Antibody Fv variants against the bacterial ribosomal silencing factor RsfS

The starting design is an antibody Fv whose heavy chain (HC) and light chain (LC) both rest on the target, RsfS. All structures here are modelled, and computation alone decides whether an edit strengthens, weakens or maintains binding.

Target: MSFSYQIAKKASKLAFSKKAEDILIIEIKDLTSISDYFVICTANSAIHAKTIYETILDGFISEEKPYRTEGLNNSSWIIMDYVNVVIHIFQEKERNYYSIERLWDDGNFEKFKNVE

Starting design: VH: QVQLVQSGAEVKKPGSSVKVSCKASGGSFDFSKDIISWVRQAPGQGLEWMGGIILVIGLANYAQKFQGRVTITADESTSTAYMELSSLRSEDTAVYYCARAEPLEGFGVWGQGTTVTVSS VL: DIQMTQSPSSVSTSVGDRVTITCRASQDTNSFLAWYQQKPGKAPKLLIYDASTLYSGVPSRFSGSGSGTDFTLTISTLQPEDFATYYCQQFHGMRWTFGGGTKVDIK

Modelled complex:
Amino acid sequence: MSFSYQIAKKASKLAFSKKAEDILIIEIKDLTSISDYFVICTANSAIHAKTIYETILDGFISEEKPYRTEGLNNSSWIIMDYVNVVIHIFQEKERNYYSIERLWDDGNFEKFKNVE
Amino acid sequence: QVQLVQSGAEVKKPGSSVKVSCKASGGSFDFSKDIISWVRQAPGQGLEWMGGIILVIGLANYAQKFQGRVTITADESTSTAYMELSSLRSEDTAVYYCARAEPLEGFGVWGQGTTVTVSS
Amino acid sequence: DIQMTQSPSSVSTSVGDRVTITCRASQDTNSFLAWYQQKPGKAPKLLIYDASTLYSGVPSRFSGSGSGTDFTLTISTLQPEDFATYYCQQFHGMRWTFGGGTKVDIK
């Protein structure tokens, strides 16, 4: 928990540093076997989404590589799968369309604070 | 061009379960973006959404009416989605469709339908 | 779940007529609304998505309009192959809801 949470927090800080919006950390470890945490954030364009992606990737370069990355082609929904933490970078319309956070109504939700 | 081919018709007794398959033909599901949905239609009735799965993350969501009775899964290696409905009753007699959507679109590709008849 | 009210439930009409079908959602759908055509014994076919965008291969006599909670499908000049049942469908939060359908029959 503390290691996976530290990964989720670091990813959130990196996304925030590039002005990602509506950053949400969801603890799902007791609800599903998919992962321990989702980190969900919003980009305002494909270029912005890719910038967030690269910043997160570079921030973890000495620690871990993602097990899987999806959605880079048009960057409407980028997924970075670090096994115990899965990072979702959405453009706004896709964030609203999928609304995947609604599937975890009984999860522990943390809205990332911008006071750092 | 991707087509969806569903498993054949089934006759089931009340209380049993049915598992319907939906296989991509002439291509594969796109596990980076596709959504697969299951929709049923009882004789003479309208379309009723049962549930769907976002393939890239394996997350399924279900209509409230079917919560607890339906399970939707997918297998990337075979490009096949499944819908299993348990505790069958006569009112579950219907044609069951699978359908595929790309993001932000409606369901543009539909399976041919699978007739499930529940009778004693 | 969002409720969809589709009207009319049926319409009798003639080739060449203009047909208008309405769909009302119980809450704002953010324009994620689709229209389908279905003929007996066949799977539905997508006509329109995102309220007003024609799906590939759909004739231009079909059009969609509306936003918020009120949406309309229009067939500008009905053709013989357009006698069918039409459904609206909305999407919000990984949930889809169909309207009750509108049967378009020959008069």

Numbering is sequential along each chain, not by an antibody scheme. CDR-H3 and the LC loops gather around the helical target residues K93, E94, Y97, Y98, R102 and L103, with a salt bridge from LC D50 to target K93. CDR-H2 covers target strand residues R68, E70, W77 and I79 and extends to the target's loop residues I34 and W104. Each variant is built from and compared with the parent, the best design so far.

Variant 1. HC L104->D replaces a CDR-H3 leucine that lies against target K93, E94 and Y97. The variant is far inferior by the score and is dropped. No reliable binding pose emerges. Aspartate probably gives up the leucine's nonpolar packing, and it also brings a negative charge near target E94.

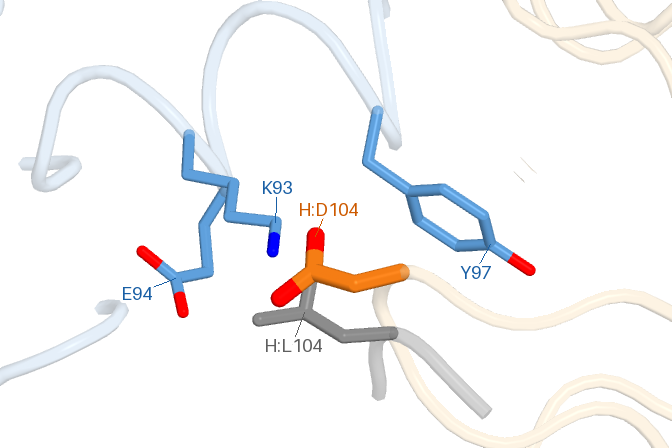
HC L104->D beside target K93, E94 and Y97, with the old side chain gray, the new one orange and target residues blue. Each close-up shows one of several predicted models, with close polar atoms joined by dashes; only those that persist from model to model count as bonds in the text.

Variant 2. HC L104->V puts a smaller hydrophobic residue in place of the same leucine, next to target K93, E94 and Y97. By the score it falls far below the parent, and again the model cannot place the Fv with confidence. Since an uncharged replacement also fails, leucine's reach and shape seem to matter. HC L104 stays.

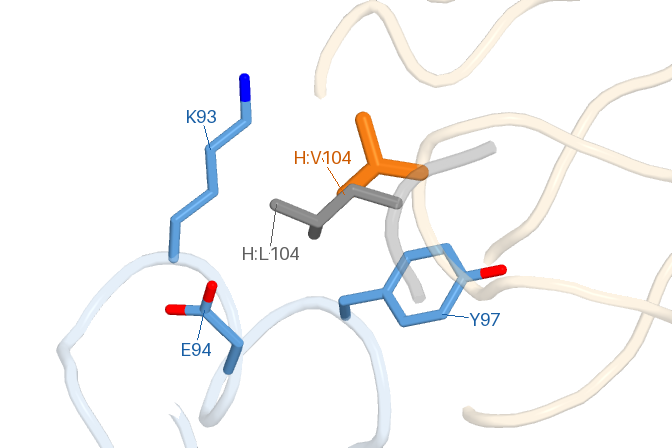
HC L104->V with target K93, E94 and Y97, the variant overlaid on the parent's pose.

Variant 3. HC V56->W enlarges a CDR-H2 residue that touches target E70, W77 and I79 and hydrogen-bonds through its backbone to target R68. The score is essentially unchanged, so the parent stands. Tryptophan keeps all these contacts, while HC I57 picks up target I79 and LC M94 picks up target I100. The site apparently has room for bulk without rewarding it.

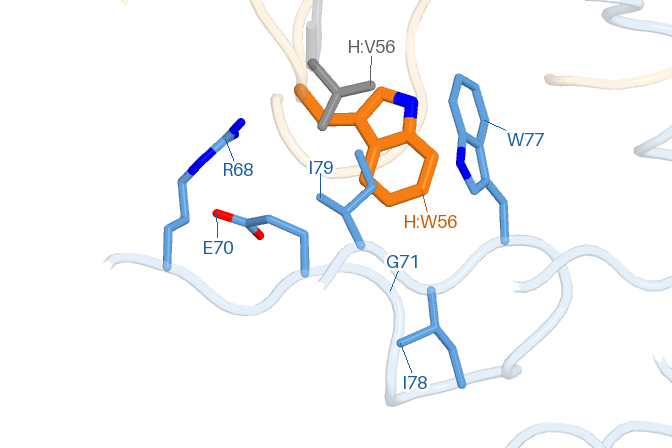
HC V56->W among target R68, E70, G71, W77, I78 and I79.

Variant 4. HC L59->D alters the CDR-H2 leucine that meets target I34, L103 and W104. This variant is inferior by a wide margin and is set aside. It has no dependable pose. Those three partners form a hydrophobic patch, where a carboxylate would likely lose its water and find nothing to pair with.

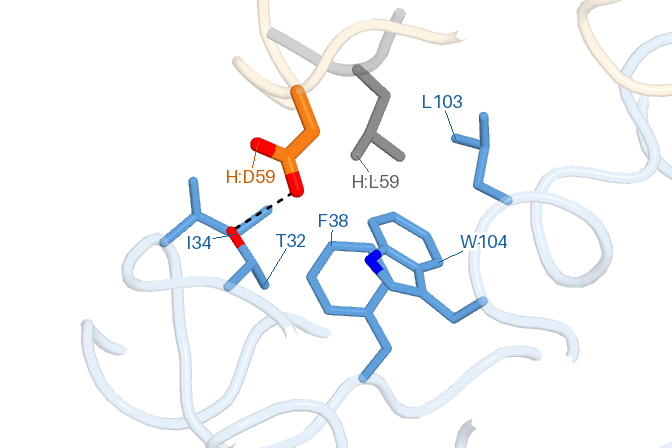
HC L59->D with target T32, I34, F38, L103 and W104.

Variant 5. LC W96->F trims a CDR-L3 tryptophan that only grazes target Y97. The result is superior by the score and becomes the parent. Phenylalanine makes no persistent contact with the target, so the contacts do not explain the gain. A smaller ring may let the neighboring loops settle better.

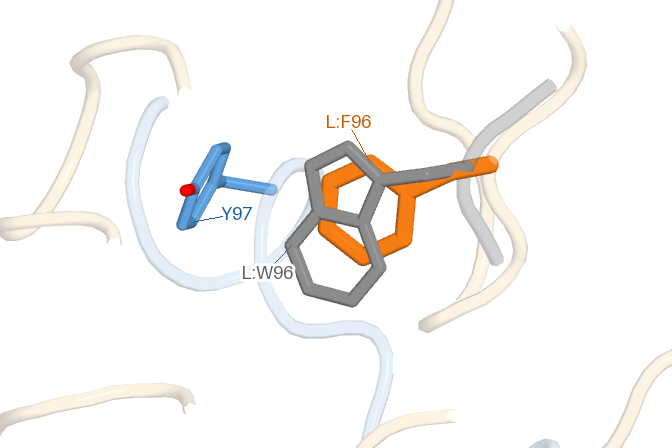
LC W96->F near target Y97.

Variant 6. HC K33->L removes the charge from a CDR-H1 residue that just brushes target Y98. Variant and parent score about level, and the lysine is retained. Leucine rests on target W77 and HC L59 gains target I100, but HC V56 loses target W77. The gains and the loss may simply cancel.

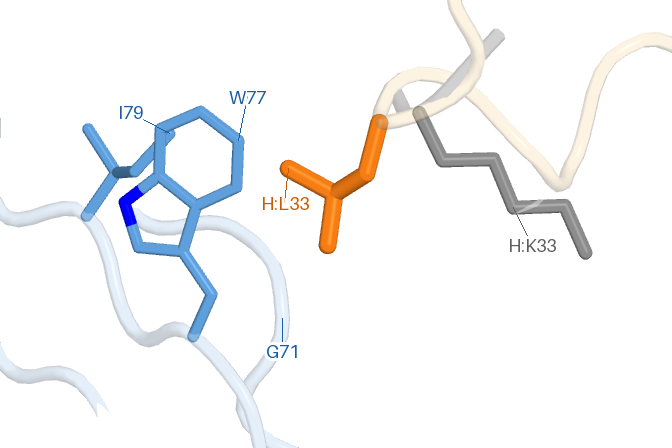
HC K33->L alongside target G71, W77 and I79.

Variant 7. HC A60->G deletes a methyl group in CDR-H2, where the alanine has no lasting target contact. The score hardly moves, and the edit is not kept. Glycine likewise stays clear of the target, which suggests this side chain contributes little to the interface.

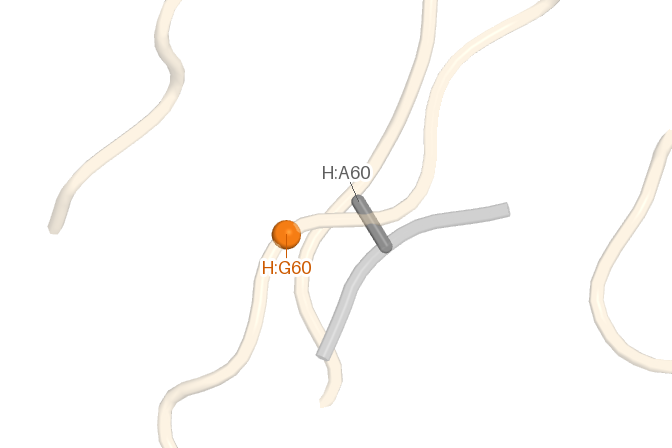
HC A60->G, with no target residue near enough to draw.

Variant 8. LC F32->I replaces a CDR-L1 ring that, in this parent, lies against target K93, N96 and Y97. The two are comparable by the score, so the parent is unchanged. Isoleucine holds only target Y97. That contact may be enough, with the other two adding little.

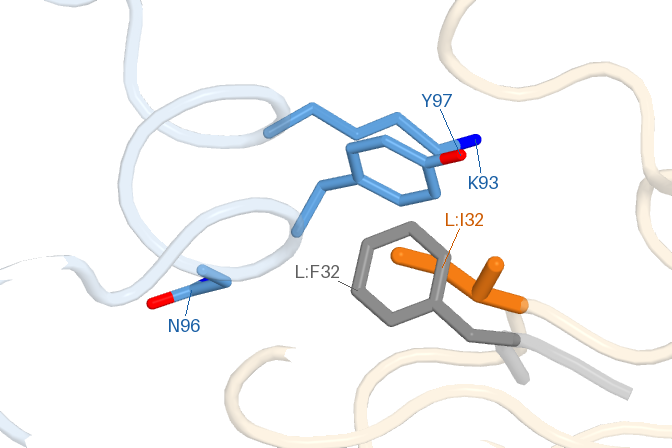
LC F32->I next to target K93, N96 and Y97.

Variant 9. LC F32->L swaps the same ring, with its contacts to target K93, N96 and Y97, for leucine. This one scores as inferior and is discarded. The pose shifts, leaving the leucine on target R102. HC L104 gains target R102 and L103, and the HC I57 backbone bonds to target R68. Meanwhile HC I35, I54 and N61 lose target Y98, W77 and L103, respectively. Because isoleucine is tolerated, the likely cause is leucine's different branching and the lost hold on target Y97, more than the missing ring.

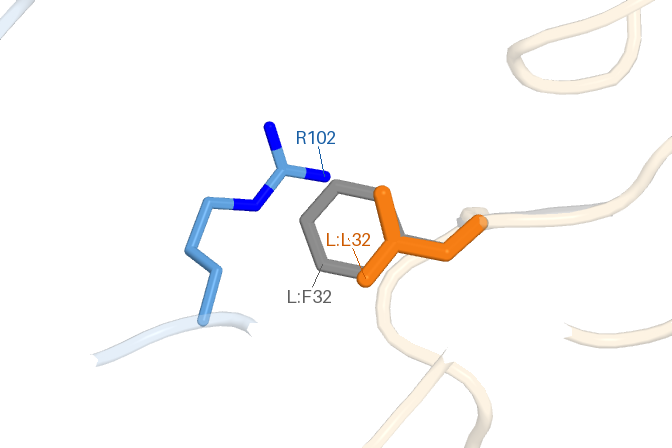
LC F32->L with target R102, the parent overlaid on the new pose.

Variant 10. LC M94->F introduces a ring at a CDR-L3 position where methionine currently touches target L103. By the score the variant is far superior, and it takes over as parent. Phenylalanine has the same partner, while HC F31 gains target R68 and HC L59 gains target I100. A rigid ring plausibly covers target L103 better than a flexible methionine and steadies the wider pose, though the contacts only partly account for so large a gain.

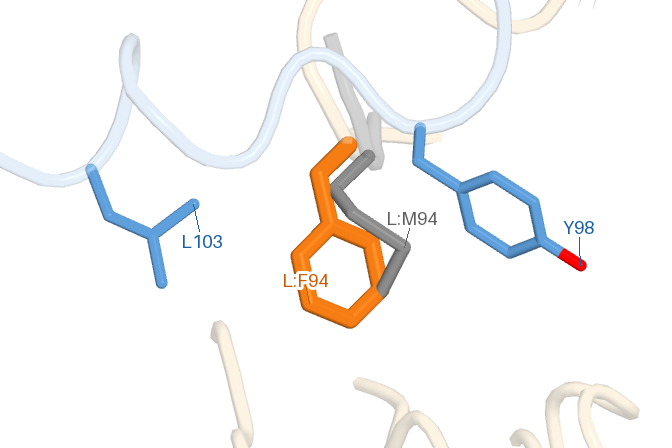
LC M94->F by target Y98 and L103.

Variant 11. HC K33->F returns to the CDR-H1 lysine. In this parent it leans on target W77, hydrogen-bonds to that residue's backbone, and uses its own backbone to bond to target Y98. The variant proves superior by the score and is carried forward. Phenylalanine gives up the bond to target W77, keeps the one to Y98, and spreads over target E70, G71, W77 and I79. HC F31 loses target R68. A broad ring seems to cover this strand surface better than lysine or leucine, although leucine was tried in an earlier parent.

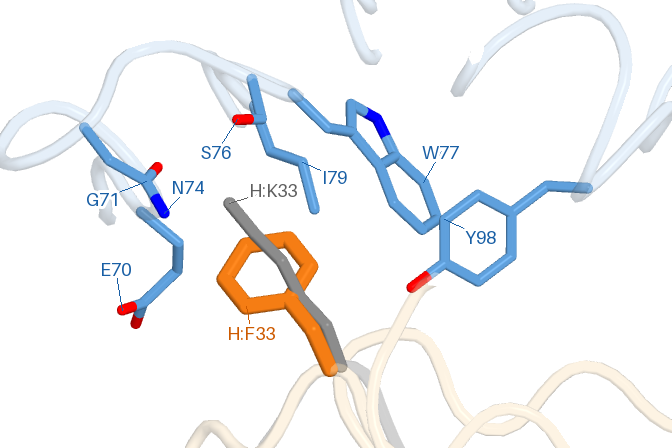
HC K33->F amid target E70, G71, N74, S76, W77, I79 and Y98.

Variant 12. HC I35->Y enlarges a CDR-H1 isoleucine that now sits against target Y97 and Y98. The score marks it as greatly inferior, and isoleucine remains. The new tyrosine finds no stable target contact. LC H92 gains target R102, but HC F31 loses target E70, HC L59 loses target I100, and the HC F33 backbone bond to target Y98 disappears. The ring is probably too large for the space and unsettles its neighbors.

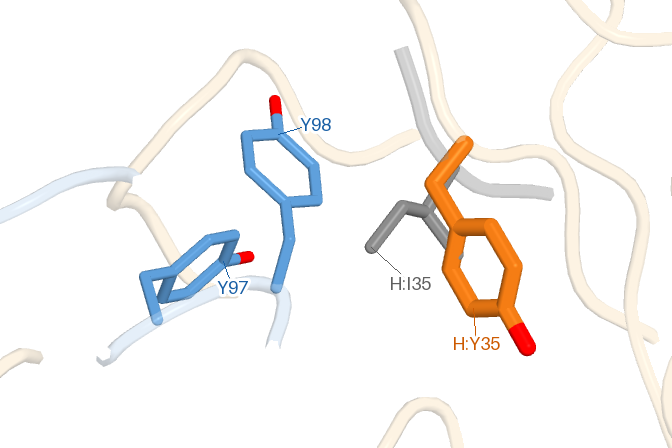
HC I35->Y facing target Y97 and Y98.

Variant 13. HC I54->M changes a CDR-H2 residue in contact with target W77 and Y98. It comes out inferior by the score and is not adopted. Methionine keeps both partners and adds target I100, and HC F31 regains target R68. However, HC F33 loses its backbone bond to target Y98, HC I35 loses target Y97, and LC F32 loses target N96. The longer, more flexible side chain may reach farther at the cost of the fit around the two target tyrosines.

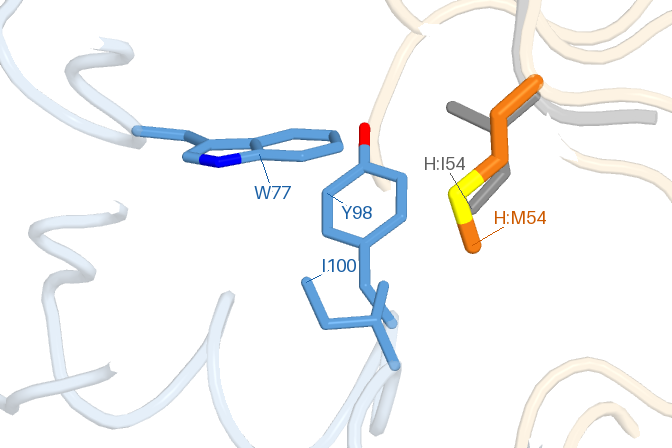
HC I54->M with target W77, Y98 and I100.

Variant 14. HC F31->K places a positive charge in CDR-H1, where phenylalanine touches target E70. The score shows no real difference, and the parent is kept. Lysine also lies against target E70, but no salt bridge appears. The position seems indifferent to this change in chemistry, perhaps because it is partly exposed to water.

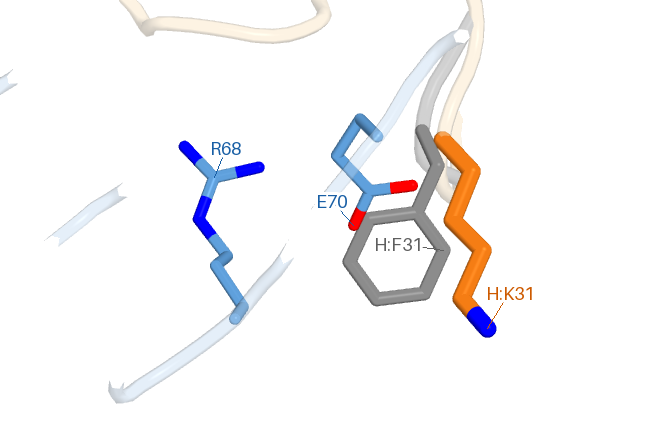
HC F31->K near target R68 and E70.

The best design overall is variant 11, which carries LC W96->F/LC M94->F/HC K33->F. It is far superior to the start by the score, and its interface is predicted with confidence.

Final design: VH: QVQLVQSGAEVKKPGSSVKVSCKASGGSFDFSFDIISWVRQAPGQGLEWMGGIILVIGLANYAQKFQGRVTITADESTSTAYMELSSLRSEDTAVYYCARAEPLEGFGVWGQGTTVTVSS VL: DIQMTQSPSSVSTSVGDRVTITCRASQDTNSFLAWYQQKPGKAPKLLIYDASTLYSGVPSRFSGSGSGTDFTLTISTLQPEDFATYYCQQFHGFRFTFGGGTKVDIK

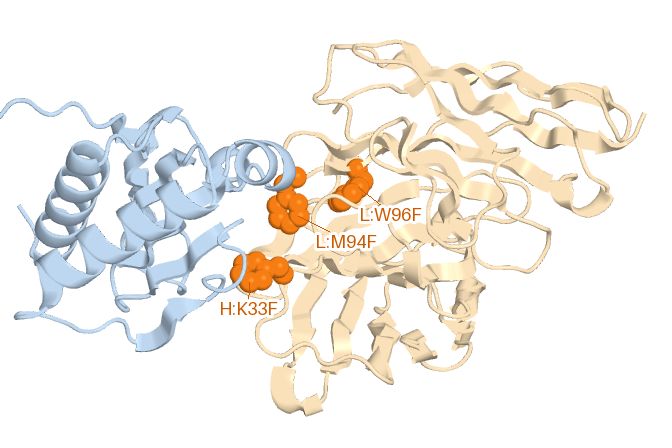
The final complex, with the target pale blue, the binder pale orange and the side chains that differ from the start as orange spheres.

For this target, the predictions favor closely fitted, mostly nonpolar side chains on three neighboring surfaces. On the helical surface around target Y97 and Y98, they favor leucine at HC 104, isoleucine at HC 35 and HC 54, and phenylalanine or isoleucine at LC 32. On the hydrophobic patch around target L103, they favor leucine at HC 59 and phenylalanine at LC 94. On the strand surface around target W77 and I79, they favor phenylalanine at HC 33. Phenylalanine is also preferred to tryptophan at LC 96, despite making no steady contact.

The modelled interface retains backbone hydrogen bonds from HC F33, V56 and E105 to target Y98, R68 and Y97, respectively, along with the salt bridge between LC D50 and target K93. HC 31, 56 and 60 accept the replacements tried, with no predicted benefit. The predictions argue against aspartate at HC 59 or HC 104, a shorter side chain at HC 104 and a bulky ring at HC 35. They also disfavor methionine at HC 54 and leucine at LC 32, both of which make new contacts while loosening the fit around the target's tyrosines.